The target is an XRE family transcriptional regulator from Enterococcus.

Target sequence: MDKGVADIVKIKQVLKQESVKSLVEGTGLSKSTISSLKSGTRKVEKLNLSAAIKLTEYSDQVFRPIIEIWGEKPKK

Starting nanobody: EVQLLESGGGLVQPGGSLRLSCAASGFTLSDYFMSWVRQAPGKGPEWVSGIREFGGPTYYADSVKGRFTISRDNSKNTLYLQMNSLRAEDTAVYYCARFDFYPSSGRYVEDYRGQGTLVTVSS

The two are predicted to dock like this:
């Protein structure tokens, strides 16, 4: 299914996990755009739709979740 | 309030199949990274499979890849685990678990777990 989806959470996740080089190569966005997003100088919420879609798609392709589970069920 | 209720466990022969269900209430399932976690007798819990929030990618522990399939039905707010080619070492209590993402650490951390459903694989 080829839908243009932009997901701010997925974008923030991939920006934290991936290097500037990987993000540039995988999305085709400029180094200055990627660097400013990682530093926080540019807000993810203000990305144009095309850039947000590219980052979301790249996130779905490469994101590796780091999982922390409870040792025992702690809930009351 | 958040509730997770697992069902579908039981006794099955090696090579058999089971489908587990997890009915969620108090939140929208697709908003969260949802997983199955299992705990075998006398062992610590093991993460089995997860599905990324808002649809999309699924993830599996190496021990279950190719045999288990996680899925979600958003209209029923229900998570599933299809387990095929079951082995004795799959015997465990299976829990449906919800995870929240912490941007500072870059980690998904479990915040709710159901009461579990027992799967026994035995001849």
């Amino acid at each position: 299914m080829d839908k243009g989806v932009a997901d701010i959470v997925k974008i923030k996740q991939v920006l934290k996990q991936e290097s500037v080089k990987s993000l540039v190569e995988g999305t085709g966005l400029s180094k200055s755009t990627i660097s400013s997003l990682k530093s926080g100088t540019r807000k993810v919420e203000k990305l144009n739709l095309s850039a947000a879609i590219k980052l979301t798609e790249y996130s779905d392709q490469v994101f590796r979740p780091i999982i922390e589970i409870w040792g025992e069920k702690p809930k009351k | 309030e958040v509730q997770l209720l697992e069902s579908g466990g039981g006794l099955v022969q090696p090579g058999g199949s089971l489908r587990l269900s997890c009915a969620a209430s108090g939140f929208t399932l697709s908003d969260y990274f949802m997983s199955w976690v299992r705990q075998a007798p006398g062992k610590g819990p093991e993460w089995v499979s997860g599905i990324r929030e808002f649809g999309g990618p699924t993830y599996y522990a190496d021990s279950v890849k190719g045999r288990f399939t996680i899925s979600r039905d958003n209209s029923k707010n229900t998570l599933y685990l299809q387990m095929n080619s079951l082995r004795a070492e799959d015997t465990a209590v299976y829990y449906c678990a919800r995870f929240d993402f912490y941007p500072s650490s870059g980690r998904y951390v479990e915040d709710y777990r159901g009461q579990g459903t027992l799967v026994t694989v035995s001849s």

All structures and effects on binding described here come from computation, not experiment.

## Mutant 1

The starting nanobody is the first template. Its Tyr108 touches target Gln13, Phe63 and Pro65 and pairs backbones with Ile66 and Glu68, while its Val109 rests on Glu68. What does Tyr108Leu/Val109Arg do?

Result: It comes out far behind in the prediction, with no reliable placement. Losing the aromatic ring may matter, but neither mutation is isolated.

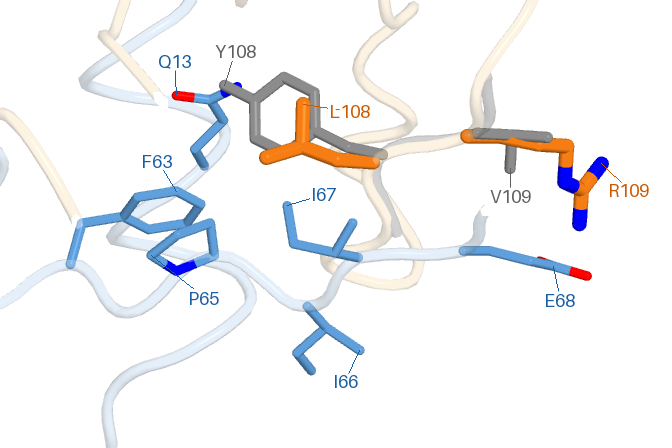
Tyr108Leu/Val109Arg near target Phe63, Pro65 and Glu68, with old side chains gray, new ones orange and target residues blue. Each close-up shows one of several predicted models, with close polar atoms joined by dashes; only those that persist from model to model count as bonds in the text.

## Mutant 2

In CDR3, Glu110 hydrogen-bonds to target Glu68 and Trp70. How does Glu110Pro fare?

Result: The prediction puts it far ahead, and it becomes the template. Proline gives up those bonds but lies against both residues, and the pose shifts, bringing binder Val37 against Trp70. A rigid, uncharged ring probably suits this acidic and aromatic patch.

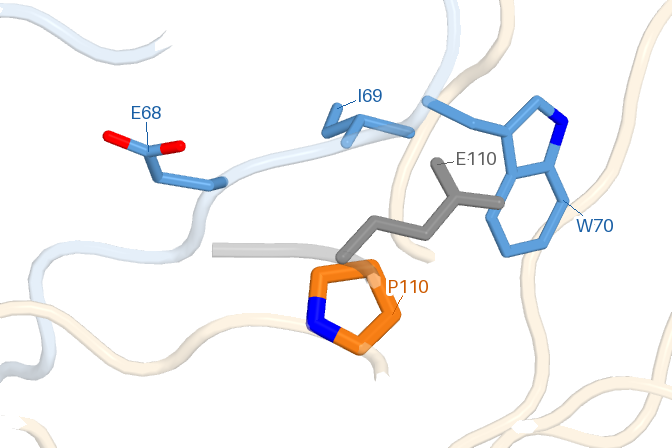
Glu110Pro beside target Glu68 and Trp70.

## Mutant 3

The backbone of CDR2's Phe54 bonds to target Lys10, and CDR3's Gly106 grazes target Lys16 and Ile66. What follows from Phe54Met/Gly106Arg?

Result: Predicted binding falls far behind, and the pose is uncertain. Arginine may be too bulky here, or repelled by target lysines.

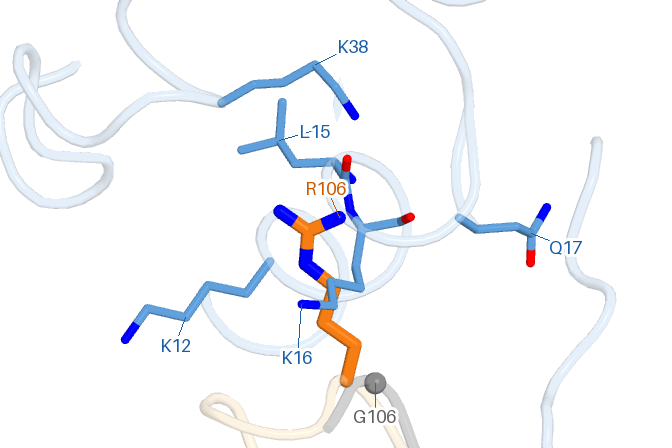
Gly106Arg near target Lys12 and Lys16.

## Mutant 4

Binder Pro57 touches target Asp60; Phe101 meets target Val9, Lys12 and Gln13; Pro110 meets target Glu68 and Trp70. What about Pro57Tyr/Phe101Tyr/Pro110Ala?

Result: This mutant comes out behind in the prediction. Tyr57 keeps Asp60, while Tyr101 keeps Gln13 and bonds through its backbone to target Lys76. Ala110 regains the backbone bond to Glu68, but binder Val37 leaves Trp70. Losing Pro110 is one plausible cause.

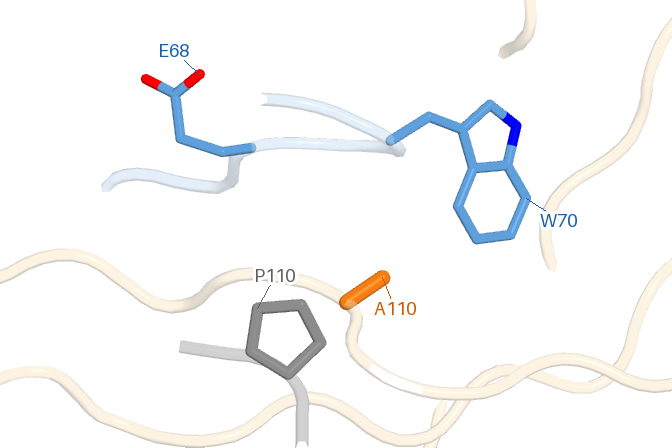
Pro110Ala beside target Glu68 and Trp70.

## Mutant 5

Binder Pro57 and Pro103 lie against target Asp60 and Lys12, respectively. How does Pro57Arg/Pro103Gln compare?

Result: It lands far behind in the prediction, although Arg57 bonds to the target backbone at Asp60 and Gln61, and Gln103 at Lys12. The contacts do not explain this; the prolines may brace their loops.

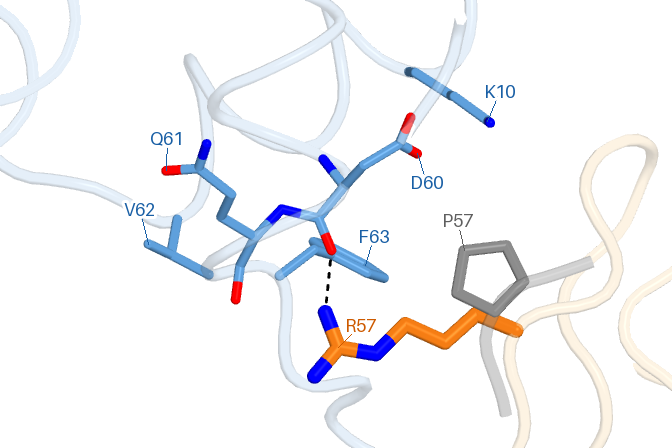
Pro57Arg near target Asp60 and Gln61.

## Mutant 6

Binder Gly106 only brushes target Lys16 and Ile66. What does Gly106Tyr do alone?

Result: The prediction leaves it far behind, without a dependable pose. As arginine also accompanied a loss here, the loop may need glycine's small size or backbone freedom.

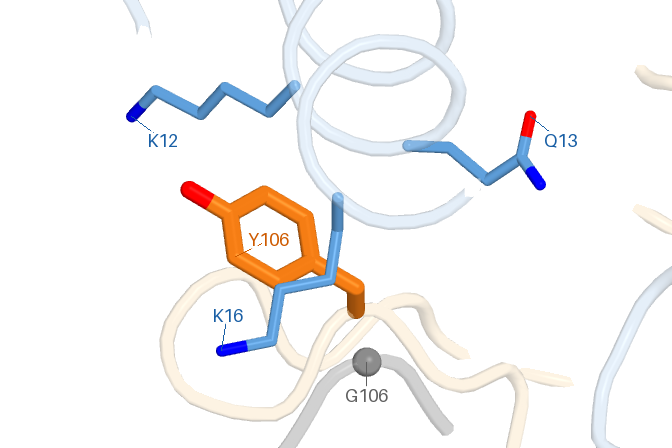
Gly106Tyr near target Lys12, Gln13 and Lys16.

## Mutant 7

CDR2's Tyr59 touches target Phe63 and bonds to the Asp60 backbone, while binder Phe101 covers target Val9, Lys12 and Gln13. Where does Tyr59Val/Phe101Tyr stand?

Result: It comes out ahead in the prediction and becomes the template. Val59 meets target Phe63 and Pro65, binder Pro57 also reaches Phe63, and Tyr101 retains Val9 and Gln13. Compact valine may fit this nonpolar patch better, though the pair shares the credit.

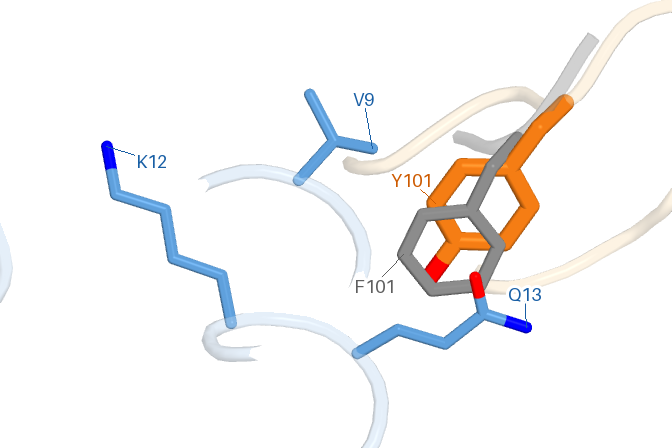
Phe101Tyr beside target Val9, Lys12 and Gln13.

## Mutant 8

CDR2's Arg52 forms a salt bridge with target Asp60 and hydrogen bonds with Gln13 and Ser59. What happens with Arg52His?

Result: It drops far behind in the prediction. Histidine touches target Asp60 and Phe63 in a shifted pose, but arginine's network is gone, as are the loop's backbone bonds to target Lys10. Histidine probably lacks the necessary reach and charge.

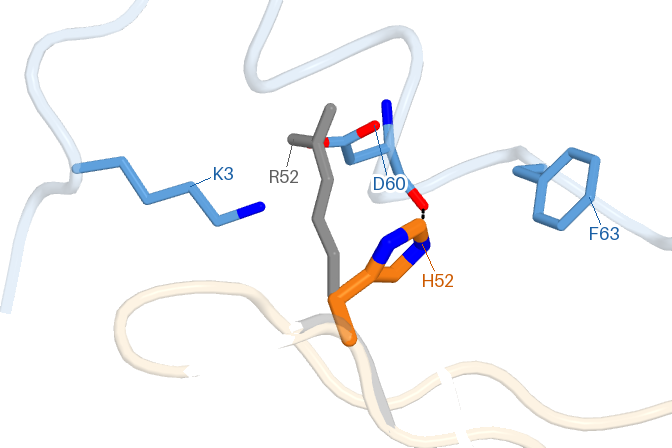
Arg52His near target Asp60 and Phe63.

## Mutant 9

Binder Asp100 has no lasting target contact, and Tyr101 touches target Val9 and Gln13. What does Asp100Glu/Tyr101Phe do?

Result: The prediction is about level, so the template stays. Glu100 still has no steady partner. Phe101 and Pro103 gain target Lys12 while Tyr108 loses target Gln13, perhaps an even trade.

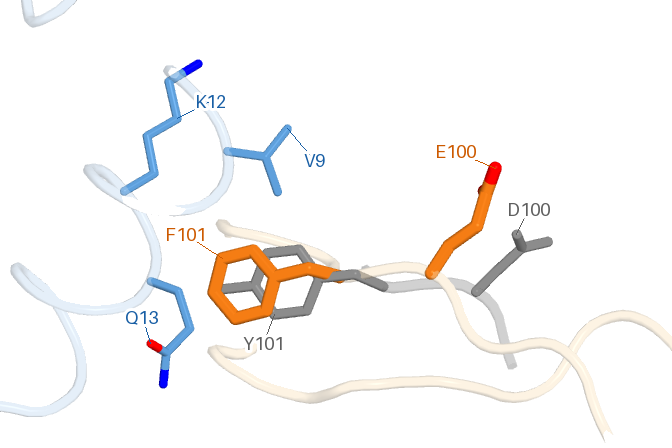
Asp100Glu/Tyr101Phe with target Val9, Lys12 and Gln13.

## Mutant 10

Binder Val109 leans on target Glu68. How does Val109Arg fare alone?

Result: It roughly ties in the prediction and is not kept. Arginine adds a salt bridge to Glu68, possibly offset by the cost of shedding water. This points to Tyr108Leu as the likelier problem in mutant 1.

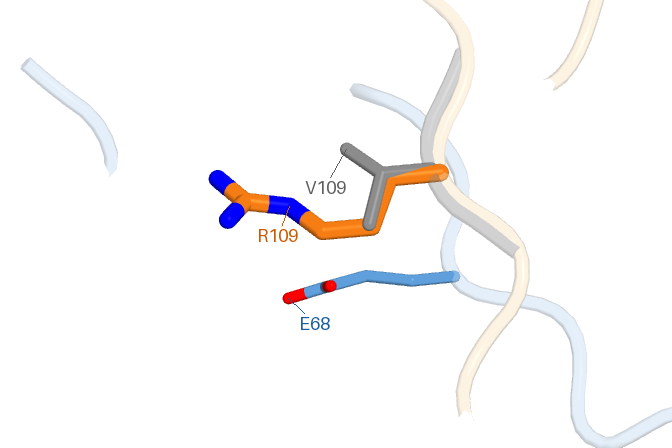
Val109Arg beside target Glu68.

## Mutant 11

Binder Phe54 bonds through its backbone to target Lys10, Val59 touches target Phe63 and Pro65, and Ser104 skims target Lys16. What about Phe54Asn/Val59Tyr/Ser104Gly?

Result: The trio comes out far behind in the prediction. Asn54 loses the Lys10 bond, Tyr59 misses Pro65, and Gly104 makes only glancing contacts. Either loss in CDR2 could contribute.

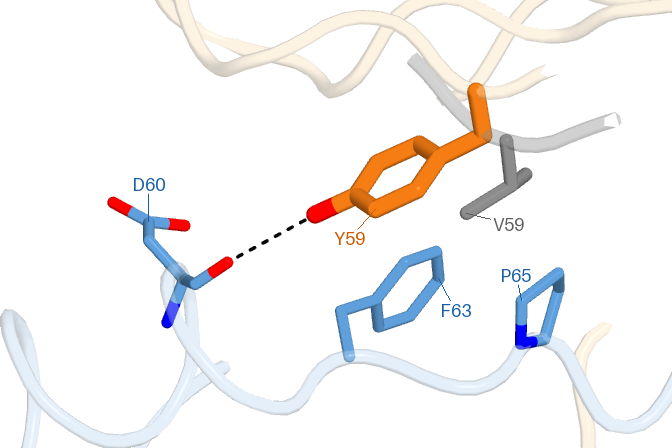
Val59Tyr near target Asp60, Phe63 and Pro65.

## Mutant 12

Binder Phe54 has its backbone bond to target Lys10, Asp100 lacks a steady partner, and Tyr101 meets target Val9 and Gln13. How does Phe54Arg/Asp100Glu/Tyr101Phe compare?

Result: It moves ahead in the prediction and becomes the template. Arg54 keeps the backbone bond and adds a salt bridge to target Asp7. The other two mutations were neutral together in mutant 9, so the new charge pair probably supplies the gain.

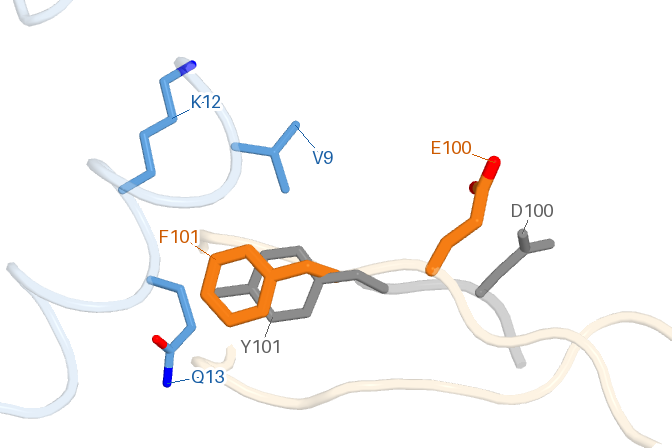
Asp100Glu and Tyr101Phe with target Val9, Lys12 and Gln13.

## Mutant 13

Binder Arg107 touches target Ile66, while Tyr108 covers target Phe63 and Pro65 and pairs backbones with Ile66 and Glu68. What follows from Arg107Lys/Tyr108Pro?

Result: The prediction places it far behind, with no trustworthy pose. Proline lacks both the aromatic ring and a backbone NH, so it likely disrupts packing and pairing alike, though lysine may contribute.

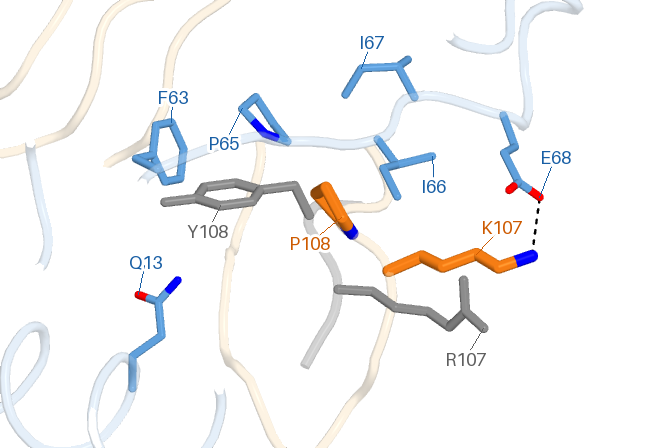
Arg107Lys/Tyr108Pro near target Pro65, Ile66 and Glu68.

## Mutant 14

Binder Arg52 links target Gln13, Ser59 and Asp60, and Phe101 sits on the target helix at Val9, Lys12 and Gln13. What does Arg52Val/Phe101Ser do?

Result: It trails far behind in the prediction and cannot be placed reliably. These short side chains presumably give up both a polar network and a packing surface.

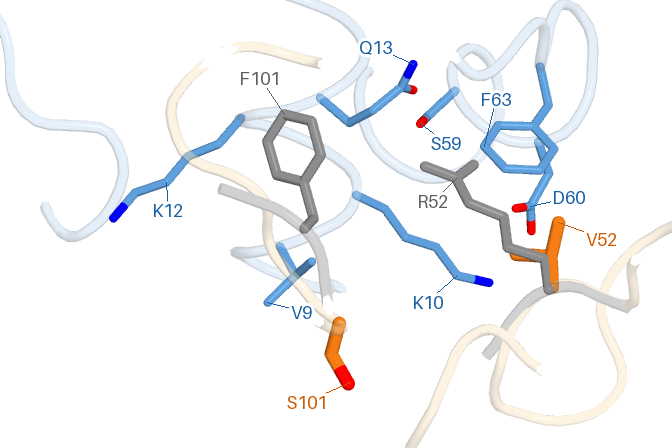
Arg52Val/Phe101Ser near target Val9, Gln13 and Asp60.

## Mutant 15

Binder Val59 rests against target Phe63 and Pro65. Where does Val59Tyr stand alone?

Result: It comes out behind in the prediction. Tyrosine keeps only Phe63, binder Pro57 loses that residue, and Arg54 loses its bond to target Lys10. The larger ring seems to displace CDR2, supporting a role for valine in mutant 7.

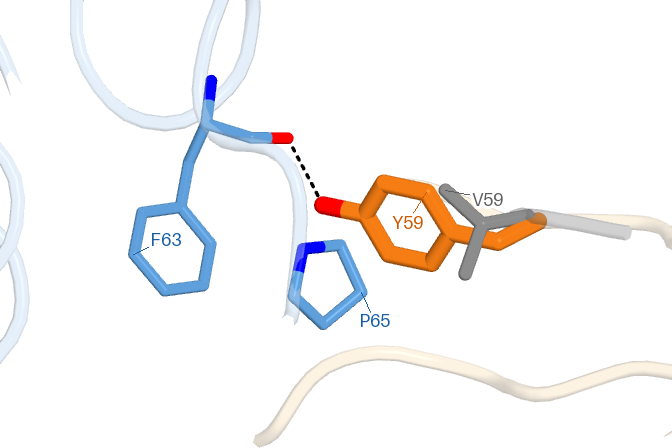
Val59Tyr beside target Phe63 and Pro65.

## Mutant 16

Binder Arg52 bridges to target Asp60, Tyr108 lies along the target loop from Phe63 to Glu68, and Val109 touches Glu68. What happens with Arg52Leu/Tyr108Arg/Val109Ile?

Result: Predicted binding ends up far behind, and no clear pose emerges. Replacing the two well-connected residues, Arg52 and Tyr108, probably matters more than the conservative change at 109.

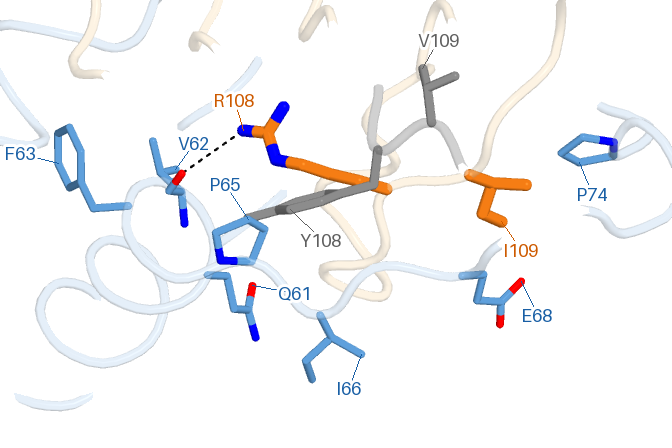
Tyr108Arg/Val109Ile near target Phe63, Pro65 and Glu68.

## What does this target want from a binder?

The best design is mutant 12, far ahead of the start in the prediction and carrying Phe54Arg/Tyr59Val/Asp100Glu/Glu110Pro.

Final sequence: EVQLLESGGGLVQPGGSLRLSCAASGFTLSDYFMSWVRQAPGKGPEWVSGIRERGGPTVYADSVKGRFTISRDNSKNTLYLQMNSLRAEDTAVYYCARFEFYPSSGRYVPDYRGQGTLVTVSS

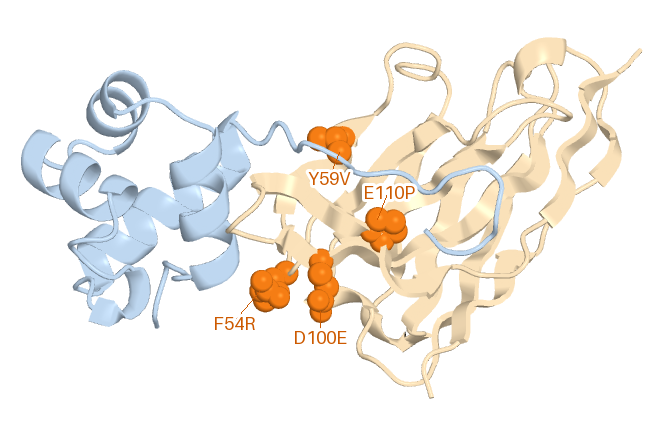
The final complex, with the target pale blue, the binder pale orange and side chains that differ from the start as orange spheres.

The predictions favor nonpolar cover for the target loop from Phe63 to Trp70. Binder Phe33, Val37, Pro45, Trp47 and Phe99 line it, though none was varied. Along this loop, the preferred binder residues are compact valine at 59, proline at 110, and tyrosine at 108 with its backbone pairing intact.

Against the target helices, the predictions favor long, positive side chains: Arg52 for target Asp60, Ser59 and Gln13, and Arg54 for target Asp7. Either phenylalanine or tyrosine appears to serve at binder position 101, while 100 tolerates either acid and 109 accepts arginine.

They disfavor bulk at binder Gly106, tyrosine at 59, shorter replacements for Arg52, and combinations that remove Tyr108 or the loop prolines. Extra hydrogen bonds or salt bridges alone do not ensure better predicted binding.